Side-chain replacements in a minibinder for a HicB-like antitoxin

The target is the HicB-like antitoxin of toxin-antitoxin system domain-containing protein from Lachnospiraceae.

Target sequence: MTYYYPAVITKKEKGGYRVDVIDLESCYGEGADLEDALENARYAGVNWLLAESEDQADFPMQTHLDDIRLKPGQKATMLAFLMPREGWEE

Starting minibinder sequence: SDDELEKFDKMQKLAKNGEDENVKELAKLLVELDPSKGEVFAKQILATVLMEDVEKFEKVGKKLVEVLRELGEDKLAEDAEKHVEDVMEEFRNQ

Folding the sequences together gives this model.
Amino acid sequence: MTYYYPAVITKKEKGGYRVDVIDLESCYGEGADLEDALENARYAGVNWLLAESEDQADFPMQTHLDDIRLKPGQKATMLAFLMPREGWEE
Amino acid sequence: SDDELEKFDKMQKLAKNGEDENVKELAKLLVELDPSKGEVFAKQILATVLMEDVEKFEKVGKKLVEVLRELGEDKLAEDAEKHVEDVMEEFRNQ
């Protein structure tokens, strides 16, 4: 099952990138290049959603990309979170 | 690099526009990347289109695959084609 949530990409002052999954509390990834930051944010989001599903909580509603307020230099994107088959899919 | 985020964002905007000439430019930008980045970026970019319109995702994705093949990027085109097919199958089954 694939879930989609928006993310905000920030170029860090000291170099590298941070990708925040804004609808998932405290969910983000960092990396020296954008590819790594995106992958790390996706990994964090899968783990976040797995933990939420173990608590039987409803997943957060998605913020639309058009509703995101970006600071100068930030960009928005959409992340896909492919959830593993390991016992929760049903 | 310092221009990587701007290039990524430009690619997203080209895909969201979806016109053939913009998809051709998107393909050219993807092939300029390090080969390891091309697949990751293509999937991320197409995800933003998918959230707008699944029909547009399929149209843009198929055009992107076509242009990548014309540019001689057969592996990237094959990976993108499989991704588009997998996503469309998932949506059909929901």

All structures and binding outcomes here are computer predictions, and none is a measurement.

1. Q: What does E6→Q, in the binder's first helix, do to the starting design?

A: Predicted binding is essentially unchanged. E6 forms a salt bridge with K75 on a target strand, whereas the neutral glutamine only grazes that lysine. Binder D9 also pairs with K75 in the starting design, which may make a second acid dispensable. The starting design remains the current lead.

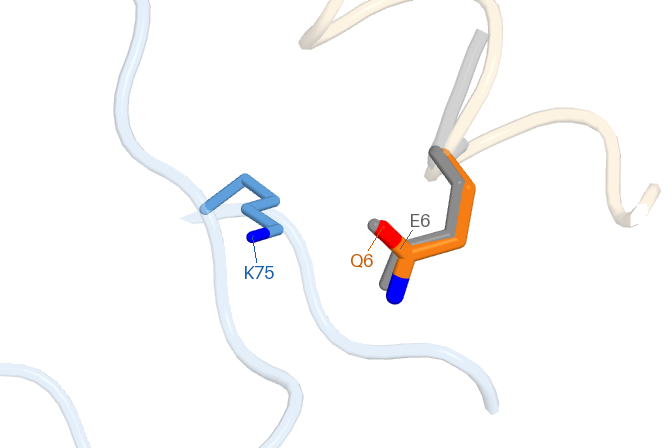
The E6→Q replacement beside target K75, with the old side chain in gray, the new one in orange and target residues in blue. Throughout, dashed lines are the polar contacts of just the one model drawn; a bond that most other predictions lack is treated as absent in the text.

2. Q: How does the interface respond to T48→F in the binder's third helix?

A: The modelled interface holds about level. Threonine lies against the target's strand residues T77 and M78. The much larger phenylalanine keeps T77, gives up M78 and reaches L65 on a target helix. One nonpolar contact seems to be traded for another, and T48 stays.

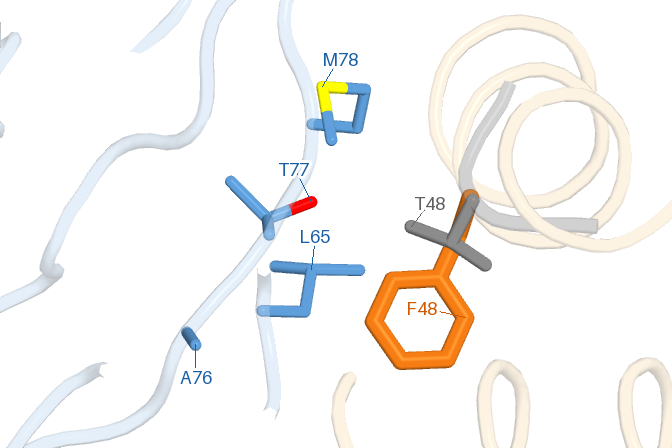
T48→F with target L65, A76, T77 and M78.

3. Q: What follows from L50→H, further along the same helix?

A: Predicted affinity hardly moves. Leucine rests against Y4 on a target strand, while the more polar histidine finds no lasting partner on the target. Elsewhere, binder E90 in the fifth helix settles against target T2, which might offset the loss. The current lead keeps L50.

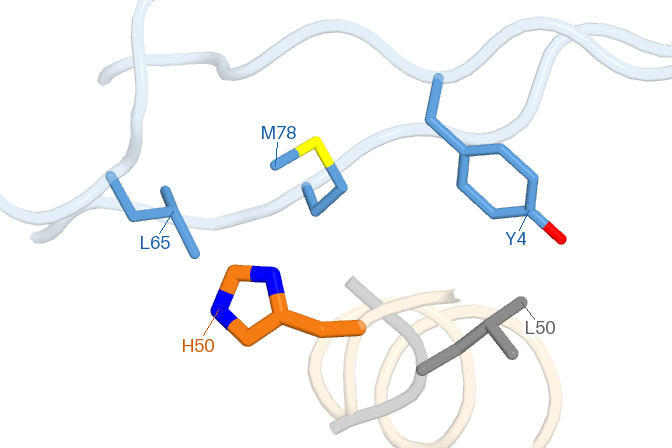
L50→H with target Y4, L65 and M78.

4. Q: What is the effect of F8→S in the first helix?

A: Predicted binding is weaker. The phenylalanine ring spans target I9, L34 and T77, bridging strands and a helix, but serine only brushes L34. The binder also loses the salt bridge from E6 to target K75 and the hydrogen bond from Q44 to the backbone of target M78. New contacts from binder A47 and E90 do not make up the difference. A small polar side chain probably leaves this largely hydrophobic patch unfilled, and F8 is retained.

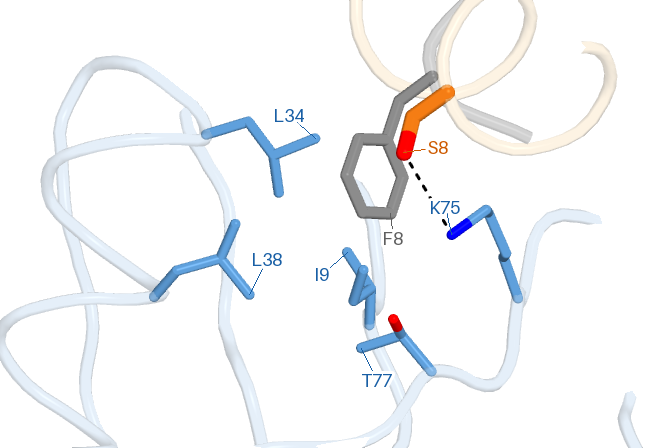
F8→S with target I9, L34, L38, K75 and T77.

5. Q: How does the design fare with E4→D, near the start of the first helix?

A: There is no real change in predicted binding. Glutamate lies against target L34 and hydrogen-bonds to its backbone. Aspartate, one carbon shorter, still touches L34 but loses that bond and sits near the target's similarly charged E35. Binder K37 also loses its salt bridge to target D33. The contacts do not explain why these losses cost so little, and E4 stays.

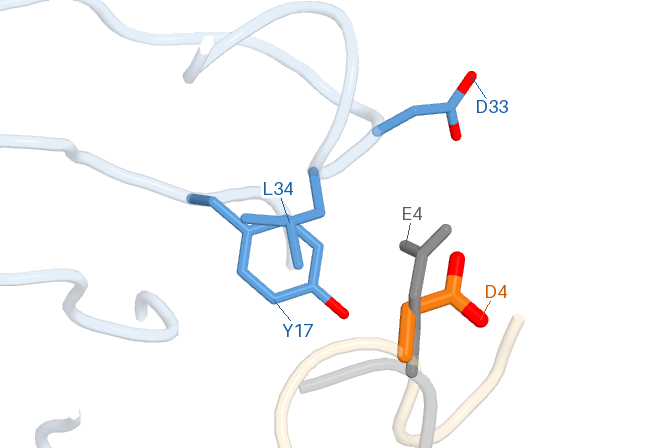
E4→D with target Y17, D33 and L34.

6. Q: What happens with E6→N?

A: Predicted affinity stays about where it was. Like glutamine, asparagine gives up the salt bridge and makes only glancing contact with target K75. Two neutral amides of different lengths behave alike, suggesting that this charge pair adds little. The current lead is still the starting design.

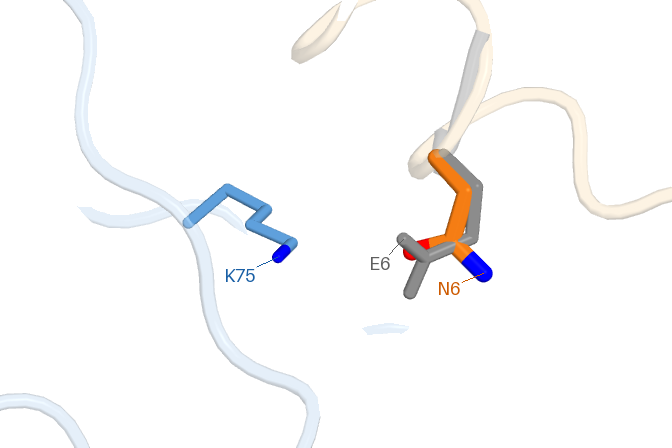
E6→N beside target K75.

7. Q: What comes of F41→R in the third helix?

A: Predicted binding is about the same. Phenylalanine leans on L34 and E35 of a target helix, and arginine exchanges those contacts for a salt bridge with E35. Meanwhile, binder E4 loses its hydrogen bond to the L34 backbone and comes near the negative charge of E35. The gains and losses may cancel, and the mutant is set aside.

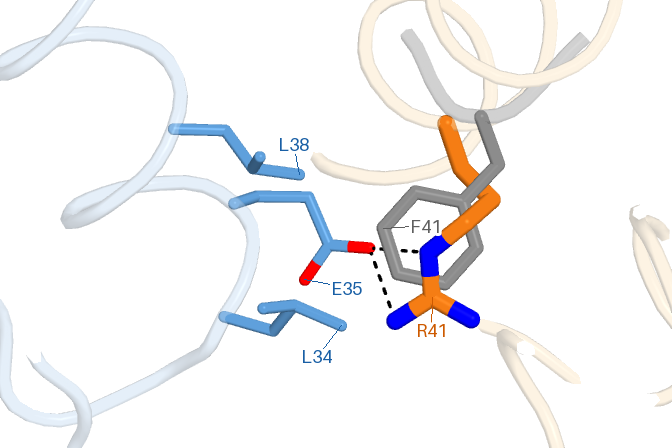
F41→R with target L34, E35 and L38.

8. Q: How does F41→M compare with the current lead?

A: The modelled interface improves. Methionine gives up the ring's contacts with target L34 and E35 and has no persistent target partner in this model. Binder E4, however, now lies against target Y17 and hydrogen-bonds to it, although it also approaches the acidic D33. The contacts at position 41 do not explain the gain, but a slim, flexible, uncharged side chain may let the neighbouring first helix settle better. This mutant becomes the current lead.

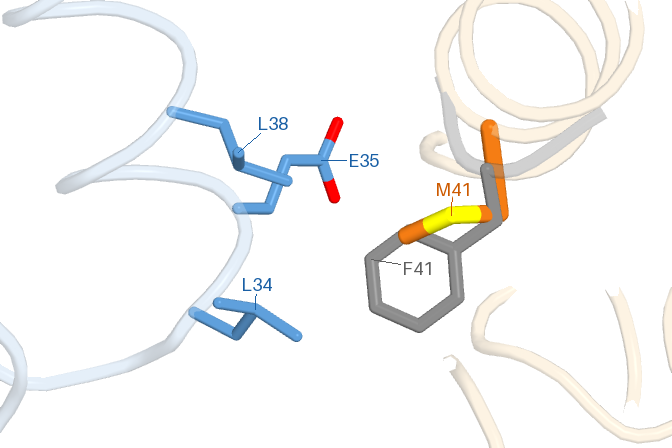
F41→M with target L34, E35 and L38.

9. Q: With M41 in place, what does Q44→M do in the third helix?

A: Predicted affinity falls sharply. Glutamine hydrogen-bonds to target R42, T77 and the backbone of M78. Methionine cannot reproduce that network and instead touches target L38 and L79. The first helix is affected too, as binder E6 loses its salt bridge to K75 and binder Q12 stops resting against T77. A long nonpolar side chain appears poorly suited to a spot lined with these polar groups, so Q44 stays.

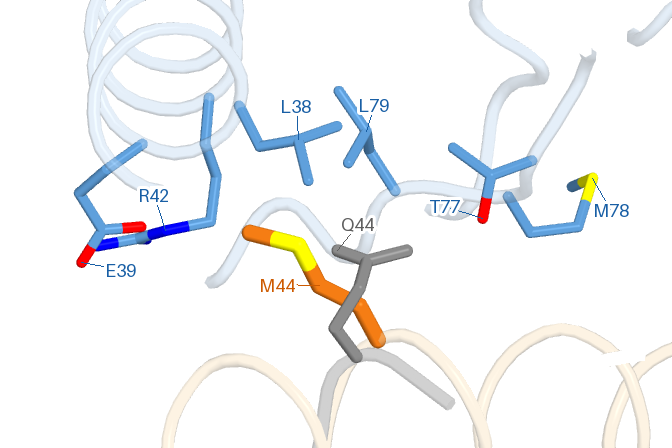
Q44→M with target L38, E39, R42, T77, M78 and L79.

10. Q: What is the result of S36→G in the third helix?

A: Predicted binding is stronger. Neither serine nor glycine keeps up any contact with the target, so the effect is presumably indirect. In the mutant, the backbone of binder S1 hydrogen-bonds to target Y17, and binder E4 rests against target D33. Glycine allows backbone angles that other residues disfavor and may subtly change how the helices sit, though the contacts cannot establish this. G36 joins M41 in the current lead.

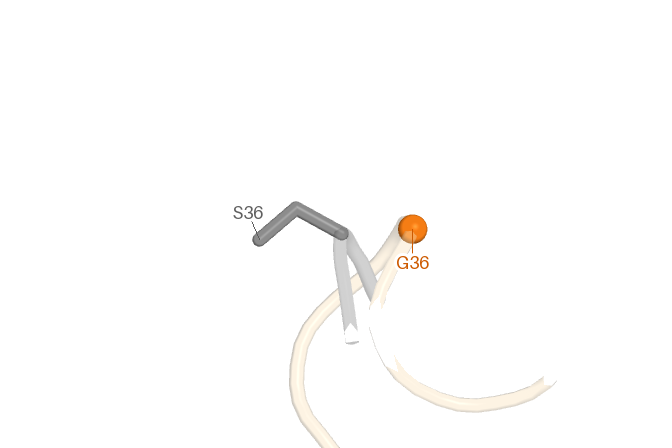
S36→G, with no target residue near enough to be drawn.

11. Q: On this background, what does Q44→T bring?

A: Predicted affinity rises. Threonine gives up glutamine's hydrogen bonds to target R42, T77 and M78 and simply nestles against T77. Nearby, binder V40 gains contact with target E35 and L38, and binder K37 forms a salt bridge with D33. Binder K13 moves away from the similarly charged K75, while the contacts of binder L5 with Y17 and binder Q12 with T77 lapse.

Both threonine and methionine abandon the hydrogen bonds, so that loss alone cannot account for methionine's result. A compact, partly polar side chain may let the third helix sit more snugly than a long one does. T44 is carried forward with G36 and M41.

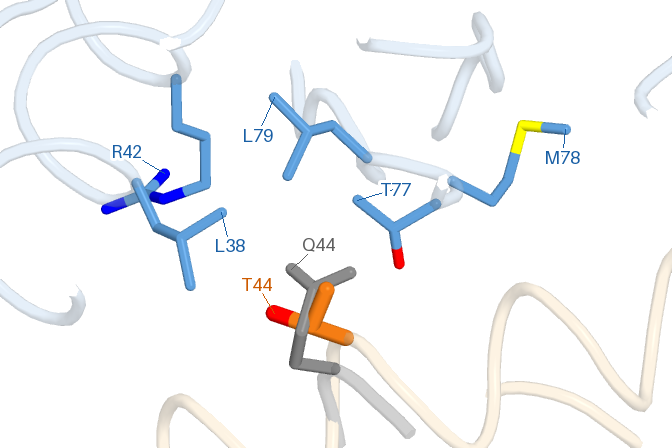
Q44→T with target L38, R42, T77, M78 and L79.

12. Q: What happens when T48→M is made in the current lead?

A: The modelled interface deteriorates badly. Threonine now touches target L65, T77 and M78, and methionine touches the same residues. The differences lie in the binder's first helix, where E4 leaves target L34 and L5 leaves I9 and K75, both shifting toward Y17. Methionine may displace the binder, but size alone is an inadequate explanation, since phenylalanine was tolerated here in the starting design. Side-chain shape or the intervening replacements could matter. T48 is kept.

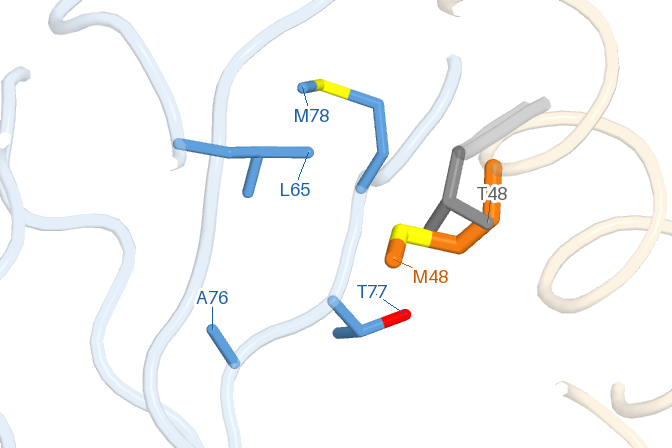
T48→M with target L65, A76, T77 and M78.

13. Q: How does K37→R, early in the third helix, affect the design?

A: Predicted binding is largely unchanged. Lysine pairs with D33 in a target loop and lies against target E35. Arginine does both and adds a salt bridge to target D36. Elsewhere the changes are mixed: binder F8 gains contact with target L38 as binder M41 loses it, and binder D34 comes near the target's acidic E35. Either positive side chain seems to suit this acidic stretch, and K37 stays.

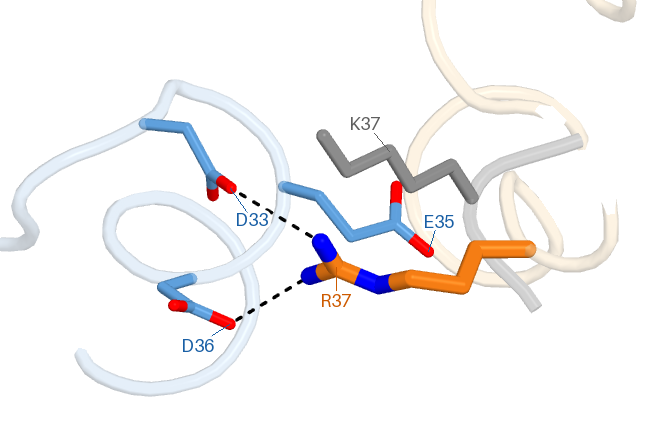
K37→R with target D33, E35 and D36.

14. Q: What does D2→E do in the loop at the binder's N-terminus?

A: The modelled interface neither improves nor deteriorates appreciably. Aspartate engages K11, on a target strand, through a salt bridge and a backbone hydrogen bond. The longer glutamate keeps the charge but merely rests against K11. Those polar links appear to add little, and the replacement is not adopted.

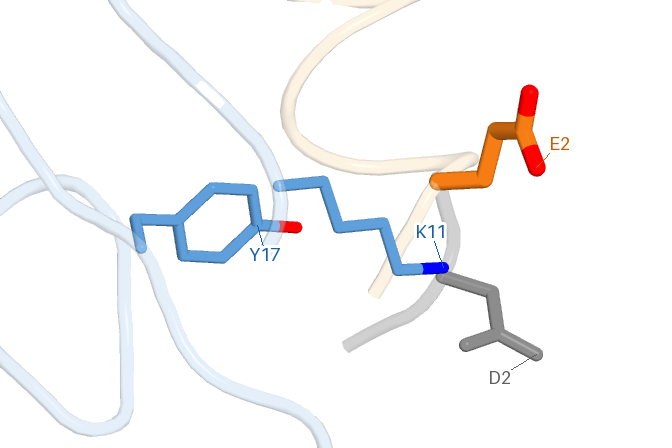
D2→E with target K11 and Y17.

15. Q: What about D2→S at the same position?

A: Predicted affinity again holds roughly steady. Serine loses both links to target K11 and makes no regular target contact. Charge pairs at an exposed chain end compete with water, which may be why this one is dispensable. The current lead retains D2.

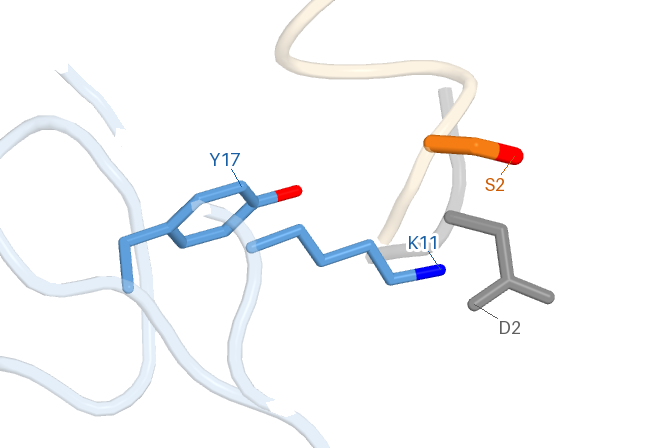
D2→S with target K11 and Y17.

16. Q: How does the design respond to S1→Y, at the tip of that loop?

A: Predicted binding is reduced. The backbone of serine hydrogen-bonds to target Y17, whereas tyrosine stays clear of the target. Binder D2 also loses its salt bridge to K11, though binder Q12 regains contact with T77. Since the D2 replacements shed that bridge at little cost, the likelier cause is that the bulky ring unsettles the terminus and its bond to Y17. S1 is kept.

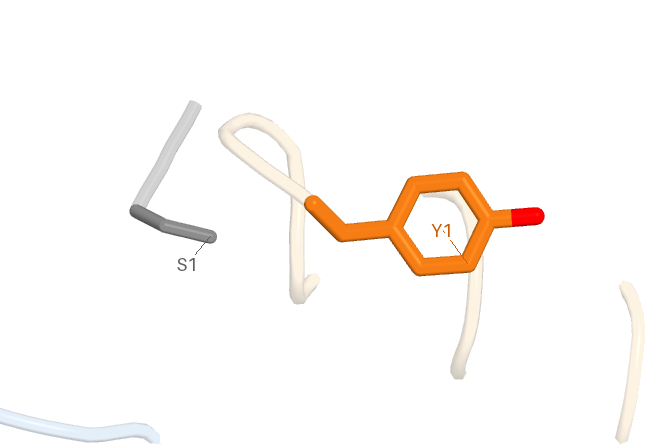
S1→Y, with the old binder overlaid on the new pose and no target residue near enough to be drawn.

17. Q: What is the effect of L50→A in the third helix?

A: Predicted binding is much weaker. Alanine loses leucine's contact with target Y4, and binder Q12 loses its hydrogen bond to the backbone of target A76, while binder T44 picks up L38. Histidine also lost the Y4 contact, with little effect in the starting design, so that contact is unlikely to be the whole story. Side-chain bulk here may support the binder's shape or placement, or the current lead may depend more on this position. L50 stays.

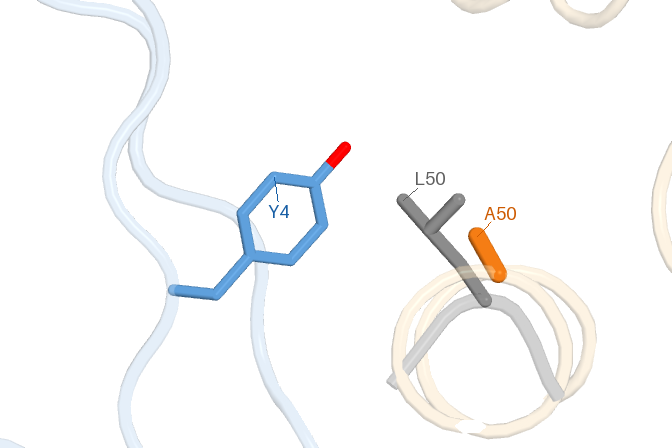
L50→A beside target Y4.

The best design overall carries S36→G + F41→M + Q44→T. Its predicted binding is much stronger than that of the starting design, and its interface is modelled with confidence.

Final minibinder sequence: SDDELEKFDKMQKLAKNGEDENVKELAKLLVELDPGKGEVMAKTILATVLMEDVEKFEKVGKKLVEVLRELGEDKLAEDAEKHVEDVMEEFRNQ

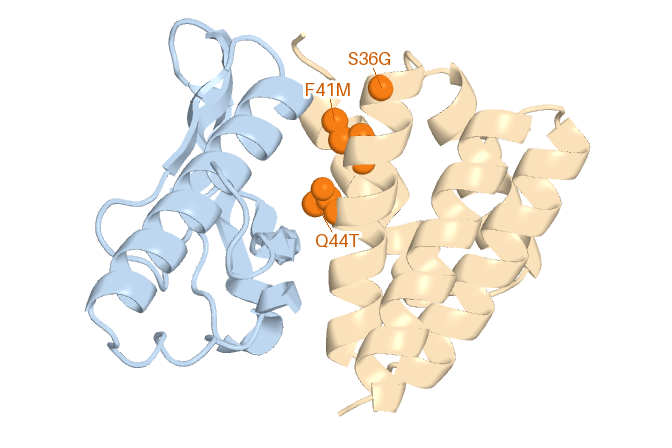
The whole final complex, with the target in pale blue, the binder in pale orange and the side chains that differ from the start as orange spheres.

What does this target want from a binder? The predictions favor a largely nonpolar surface built from the first and third helices. In the first, a large hydrophobic residue such as F8 covers target I9, L34 and T77, with binder L5 beside it against I9 and K75. In the third, binder V40 and M41 lie along the target helix around E35 and L38. Compact threonines at binder positions 44 and 48 meet target T77, while binder A47, L50 and M51 gather around target Y4. Glycine is favored at binder position 36, although it does not touch the target.

Polar contacts border this surface. Binder Q12 bonds to target A76 and T77, D9 to K75, and E90 to T2, though none of these was varied. The predictions favor keeping the small S1 near target Y17, and they accept either lysine or arginine at binder position 37, facing target D33. The salt bridges from binder positions 2 and 6 look optional, and added ones at 37 and 41 bring no predicted gain. The models argue against shrinking F8 to serine or L50 to alanine, against methionine at 44 or 48, and against a bulky tyrosine at the N-terminus.